Side-chain swaps in a minibinder against a Rickettsieae TPR repeat protein

A lysine stands at one edge of this site, a positive charge beside a strip of leucines and isoleucines that leads to a group of acidic residues. The target is a TPR repeat family protein from Rickettsieae, possibly a single domain of it, and the binder is a 94-residue minibinder. Every structure and binding effect here is a computed estimate, plausible but unmeasured.

Target sequence: MLTDKYFNKENSFFQLRKYQEAIKKFNLAIKCNPYSAEAYINKGIALDKLGQHQEAIENYDIAIKYKPDSVEAYINKGISLKQLGQYQDAIKNYDIAIKYKPDSAEAYNNKGASLNDLGQYEEAIENYDIAIKYKPDSAKLILIKEIL

Starting binder: SDDDEELSDEEQEELFEILSEMVDHILAGNLRGMVATARSALAKKRSKAIKKAFRKALALYKRFMKARGEDNYSDEELALIAEYEALLDADDDD

The predicted pose of the binder on its target:
């Protein structure tokens, strides 16, 4: 109940792009339920929006501690690692996400993007093709961004 | 920054839709569709941003075909690629 209230209020702050306020509300949610992987993931996302990628990774690691099969946490950790230029570590996390959800178009898309940044274009395209098979719209957005 | 000529909100939306259609063609391996999309878009407006994106689109298409083992282009496919490139070069007259 109380955690749900703080979580819903956090989503409102996220939409208003007041990420610092969102972090404060997720800290309150975490205080009420310190085992909520979702709260740590959402805090990590807010930290990423502020450019605080290393702190975001710390929160995703806590989420993974409490939910070791959290596909979302691994994907978001990989995205933060990519922002830090740590492409191989990002790919490792996408591979873990794929292990838990083999049809995760998002994980394949993000793996493709990191491979592309490494200059490994053939492998990148292989991963984009897999993502297209599972969710064509998700791969499309990433590819639109690539040609912009 | 790189481009002081800001696109209006309507122009940004139209550009995104054009590129969305182009990506559909790339994913499908549809060179004829790529030519049609490029011809239609460039007939409406001659933008360096659109031309730059379409050059990147052809490069992406070629990388896809190579990754899929489909880059032994037929004579028809080579003609379509040449037609696509010619559309991009024609805007230099303006």

At the start, binder helix 1 meets that lysine, K140, with S20 and D24, and lays hydrophobic side chains along the target's last residues. Binder helix 3 runs from target I147 toward E122 and D129. Each variant is made from, and compared with, the parent, meaning the best design so far.

Variant 1. Q12E, in helix 1, gives a predicted gain. The glutamine has no lasting target contact, and the glutamate only grazes target L2. Elsewhere, binder A67 comes to rest against target E122. These small changes do not clearly explain the gain. E12 is carried forward.

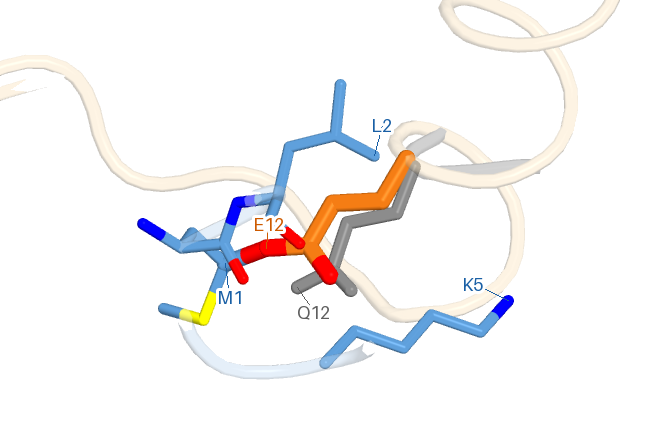
Q12E near target M1, L2 and K5, with the old binder laid onto the new pose, the old side chain gray, the new one orange and target residues blue. Here and below, any dashes link polar atoms that lie close in one sampled model; the text counts only contacts that most of the models share.

Variant 2. V23G comes out behind in the prediction. The helix 1 valine nestles against target K140, L143 and I144, whereas the glycine variant cannot be placed reliably on the target. Glycine removes the hydrophobic side chain and tends to loosen helices, and either could matter. V23 stays.

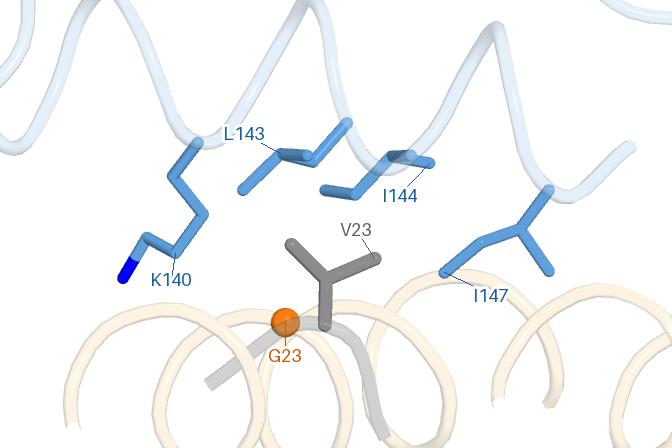
V23G with target K140, L143, I144 and I147.

Variant 3. With L27I, predicted affinity is much higher. Both side chains reach from helix 1 to target I132 and L143, so isoleucine's different branching may simply fit that surface better. Binder K66 also recovers its starting salt bridge to target E122, while binder R63 loses a hydrogen bond to target N116. This becomes the parent.

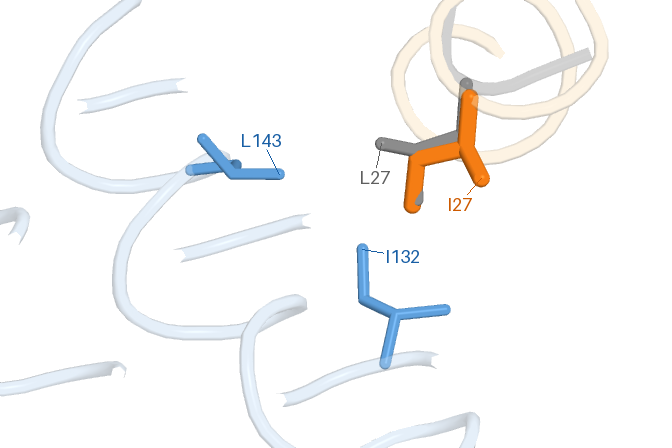
L27I with target I132 and L143.

Variant 4. E13Q leaves the prediction about level. The helix 1 glutamate only brushes target L2 and T3, and the glutamine holds no consistent contact. Charge at this fringe position seems to matter little, and the parent keeps E13.

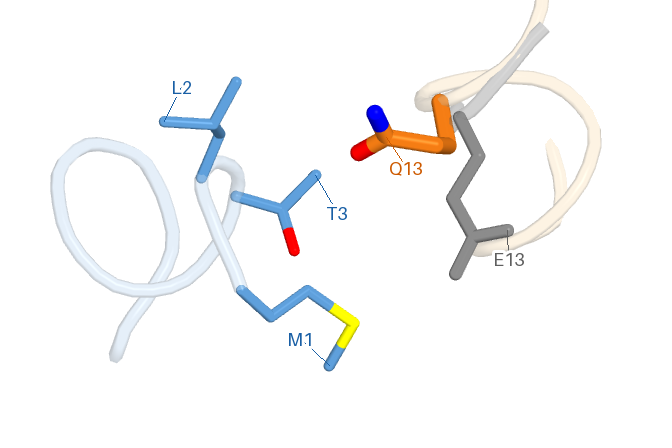
E13Q near target M1, L2 and T3.

Variant 5. The predicted effect of L60M, in helix 3, is neutral. Methionine lies against target L143 and I147 just as leucine does, suggesting that either medium-sized hydrophobic side chain serves. Binder A67 slips away from target E122. The swap is not adopted here.

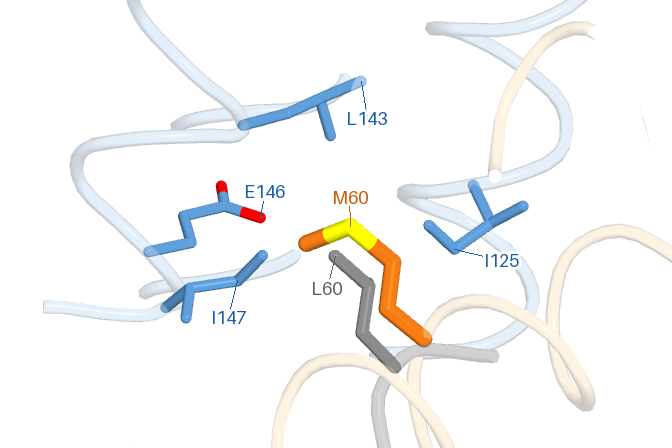
L60M with target I125, L143, E146 and I147.

Variant 6. A53W and R63L, both in helix 3, together give a predicted loss. Alanine scarcely reaches target I147, while tryptophan presses on I147 and L148. Position 63 touches target Y121 before and after. Binder L19 loses target I147, and binder A67 loses target E122. The tryptophan may crowd out L19, but this variant cannot separate the swaps. The parent stands.

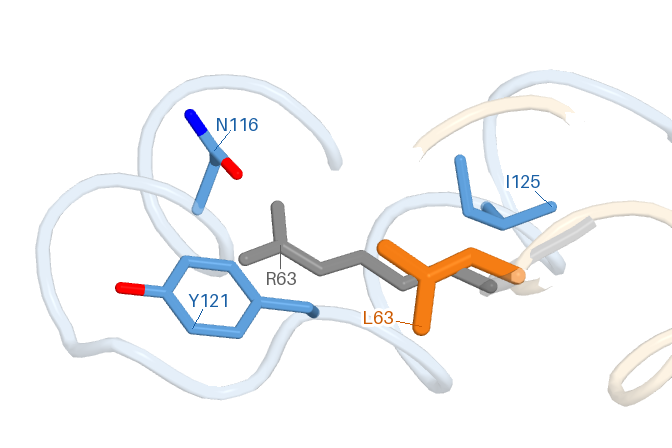
R63L with target N116, Y121 and I125.

Variant 7. H25L makes no appreciable difference to predicted affinity. This helix 1 position stays clear of the target with either side chain, so the added hydrophobic surface has no partner there. Binder A67 again leaves target E122, at no evident cost. H25 stays.

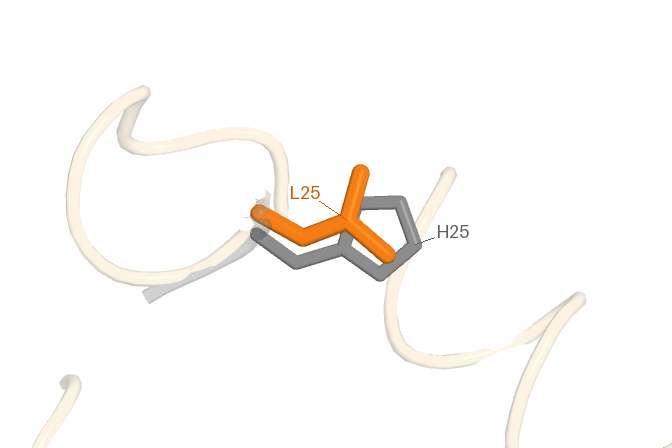
H25L, with no target residue close enough to draw.

Variant 8. A57V comes out about even in the prediction. Valine, like alanine, sits on target I147, and its helix 3 neighbour K56 gains a hydrogen bond to the I147 backbone. There appears to be room for a little more bulk but no reward for it, so the parent keeps A57.

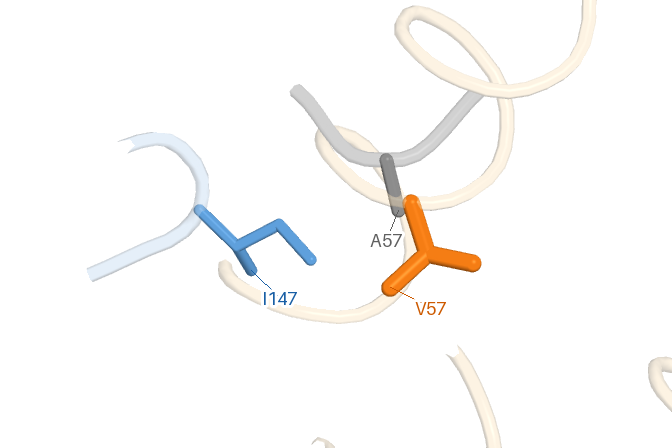
A57V with target I147.

Variant 9. L60M with R63L comes out ahead in the prediction. M60 keeps the contacts with target L143 and I147. Where R63 rests only on target Y121, L63 spreads across Y121, E122 and I125. Binder F64 picks up target I132, and binder A67 lets go of target E122. Since L60M alone is neutral on the same parent, R63L seems to supply the gain, at least alongside M60, probably through better nonpolar packing. Both swaps are carried forward.

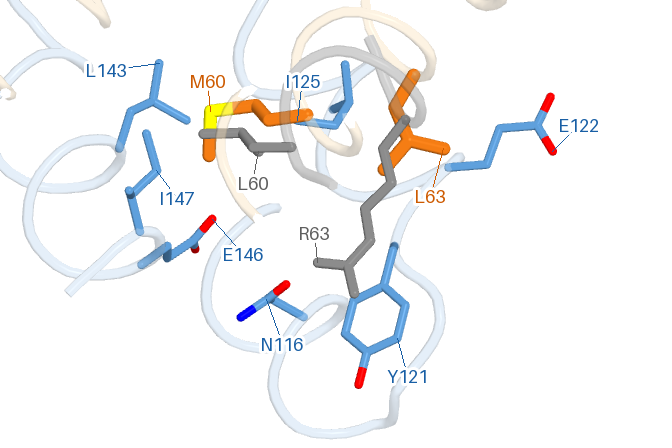
L60M and R63L with target residues including Y121, E122, I125, L143 and I147.

Variant 10. A57R brings a large predicted loss. Alanine's packing against target I147 gives way to hydrogen bonds from arginine to the backbone of target L143 and I144. Binder L19 loses target I147, binder V23 loses target K140, and binder K56 loses its hydrogen bond to the target L148 backbone. A space that accepts alanine or valine is probably pried open by the long, charged side chain. A57 stays.

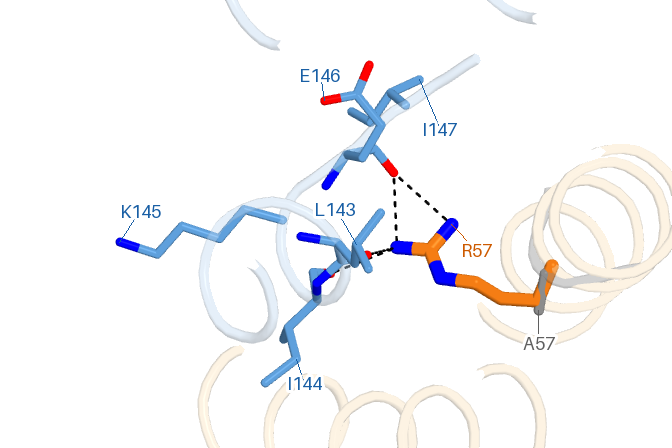
A57R with target L143 through I147.

Variant 11. The predicted effect of E70L is positive. Neither side chain at this loop position keeps in contact with the target, and binder K56 loses its hydrogen bond to the target L148 backbone, so the contacts do not explain the result. One possibility is that removing a negative charge eases repulsion from the target's acidic patch. L70 joins the parent.

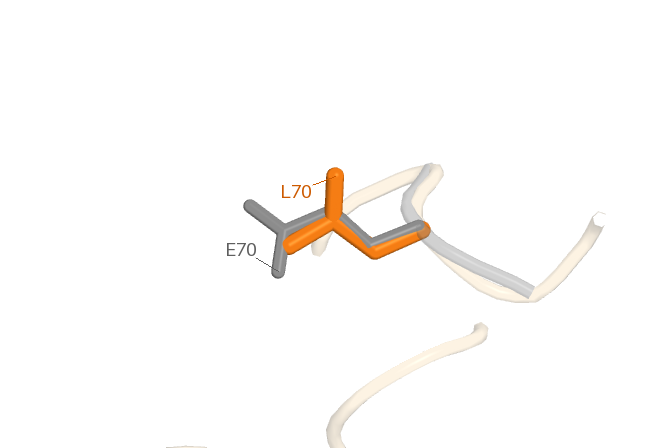
E70L, with the old binder laid onto the new pose and no target residue near enough to draw.

Variant 12. With E5D, predicted affinity is essentially unchanged. The swap shortens a side chain in the binder's N-terminal loop while keeping its charge, and neither form engages the target. E5 is retained.

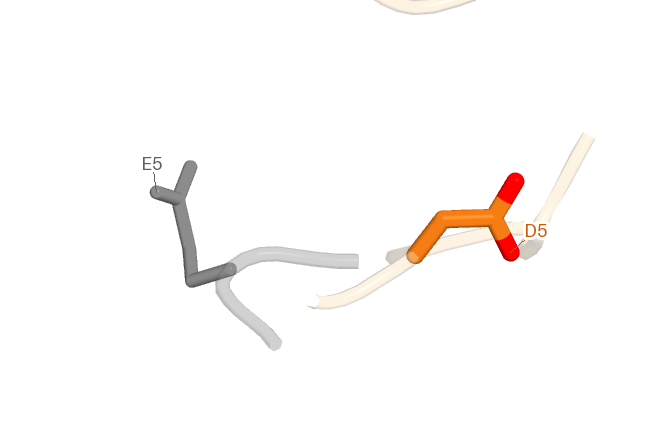
E5D, with the old binder laid onto the new pose and no target residue in drawing range.

Variant 13. A67R yields neither a predicted gain nor a loss. In this parent the helix 3 alanine touches target E126. Arginine reaches target D129 as well, but forms a salt bridge with neither. Binder R68 stops packing against D129, and binder K56 loses a hydrogen bond to the target I147 backbone, so the changes may cancel. A67 stays.

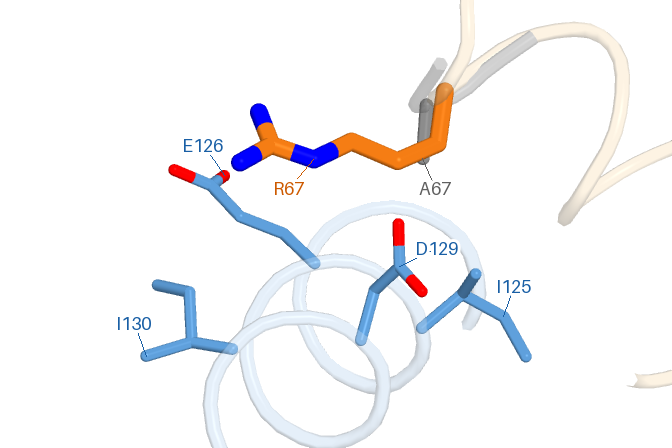
A67R with target I125, E126, D129 and I130.

Variant 14. M60W falls far behind in the prediction. Tryptophan keeps methionine's partners, target L143 and I147, and adds N116, I125, Y128 and E146. Binder K56 regains its hydrogen bond to the target L148 backbone, while binder A67 loses target E126. Touching more need not mean fitting better: the rigid rings are probably too large for a space that suits leucine or methionine. M60 remains.

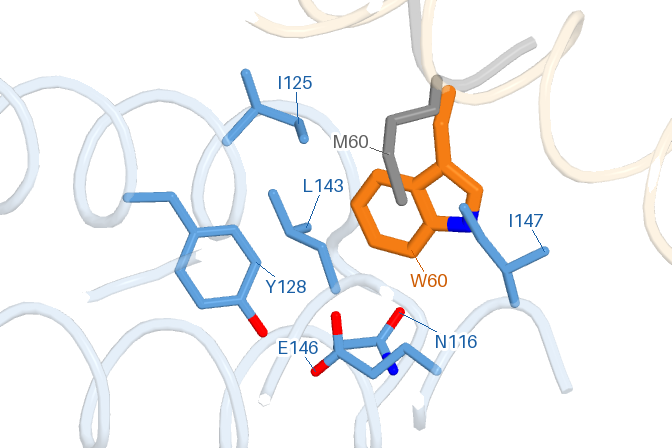
M60W with target N116, I125, Y128, L143, E146 and I147.

Variant 15. L63N has a strongly negative predicted effect. Leucine covers target Y121, E122 and I125, whereas asparagine merely skims Y121 and I125. Binder A67 shifts from target E126 to I125, binder R68 stops packing against target D129, and binder K56 loses its hydrogen bond to the target I147 backbone. A polar amide seems a poor match for this largely nonpolar spot. L63 stays.

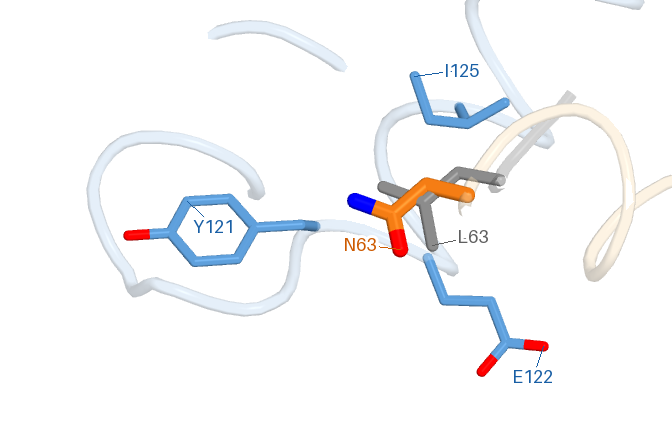
L63N with target Y121, E122 and I125.

Variant 16. With F16Y and F64I together, predicted affinity is much lower. On helix 1, tyrosine keeps phenylalanine's contacts with target L141 and I144. On helix 3, F64 spans target I125, D129, I132 and L143, but isoleucine reaches only I125. Binder K56 gains a hydrogen bond to the target L148 backbone. The lost packing suggests trouble at position 64, though neither swap is tested alone. Both are dropped.

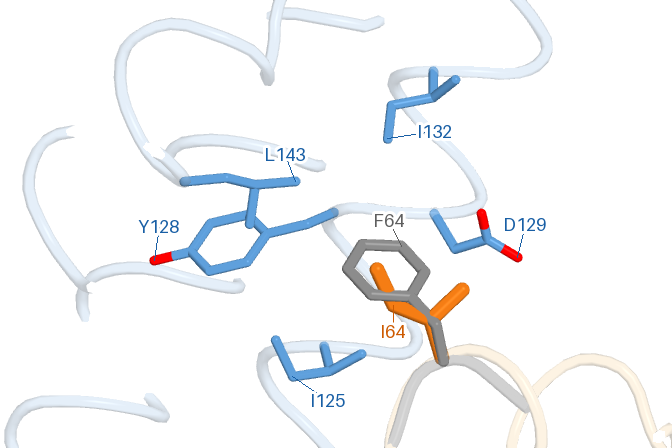
F64I with target I125, Y128, D129, I132 and L143.

Variant 17. F64N produces a large predicted loss. With asparagine replacing the ring that bridges target I125, D129, I132 and L143, the modelled complex has no dependable arrangement. A small polar side chain presumably cannot fill this broad, mostly hydrophobic space. F64 is kept.

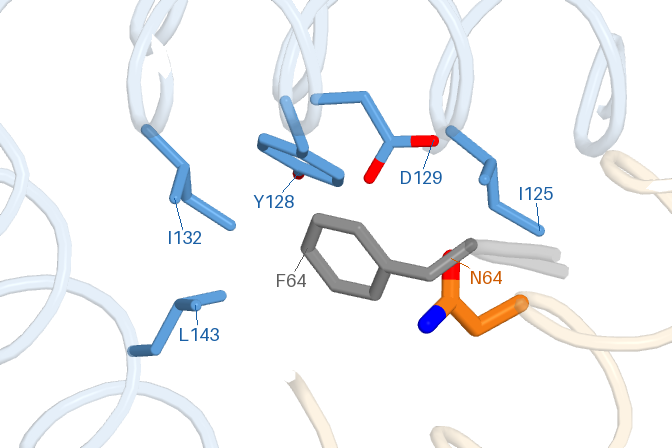
F64N with target I125, Y128, D129, I132 and L143.

Variant 18. R68L comes out far behind in the prediction. The helix 3 arginine lies against target D129 and forms a salt bridge with it, while with leucine the binder's placement becomes uncertain. Leucine cannot pair with a carboxylate, which likely accounts for the loss. R68 stays.

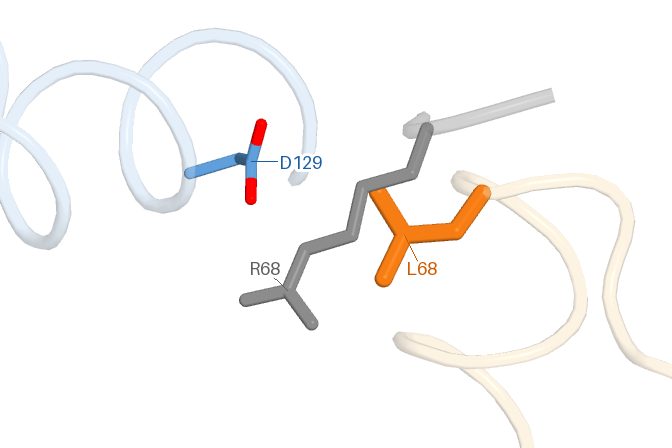
R68L with target D129.

The best design overall is variant 11, which carries Q12E, L27I, L60M, R63L and E70L. It comes out far ahead of the starting binder in the prediction, and its interface is modelled with confidence.

Final binder: SDDDEELSDEEEEELFEILSEMVDHIIAGNLRGMVATARSALAKKRSKAIKKAFRKALAMYKLFMKARGLDNYSDEELALIAEYEALLDADDDD

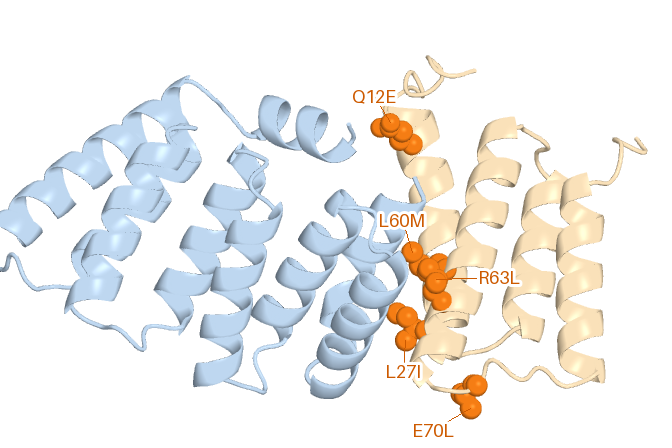
The whole final complex, with the target pale blue, the binder pale orange and side chains that differ from the start as orange spheres.

The predictions favor a closely fitted hydrophobic face with complementary charges at its ends. On binder helix 1, V23 and I27 cover the region of target I132, L143 and I144, with isoleucine much preferred to leucine at 27. Binder L15, F16 and L19 extend that face, and S20 and D24 pair with target K140, though none of these is tested alone.

On binder helix 3, the predictions favor a small residue at 57, a medium hydrophobic one at 60, leucine at 63 alongside M60, and phenylalanine at 64. Binder R68 supplies the positive charge for target D129, and the untested K66 does the same for target E122. Binder E12 and L70 also help in the prediction, for reasons the contacts leave open.

The swaps to avoid are glycine at 23, arginine at 57, tryptophan at 60, asparagine at 63 or 64, and leucine at 68, along with the pairs A53W with R63L and F16Y with F64I. In these models, matching the size and polarity of each patch counts for more than adding contacts.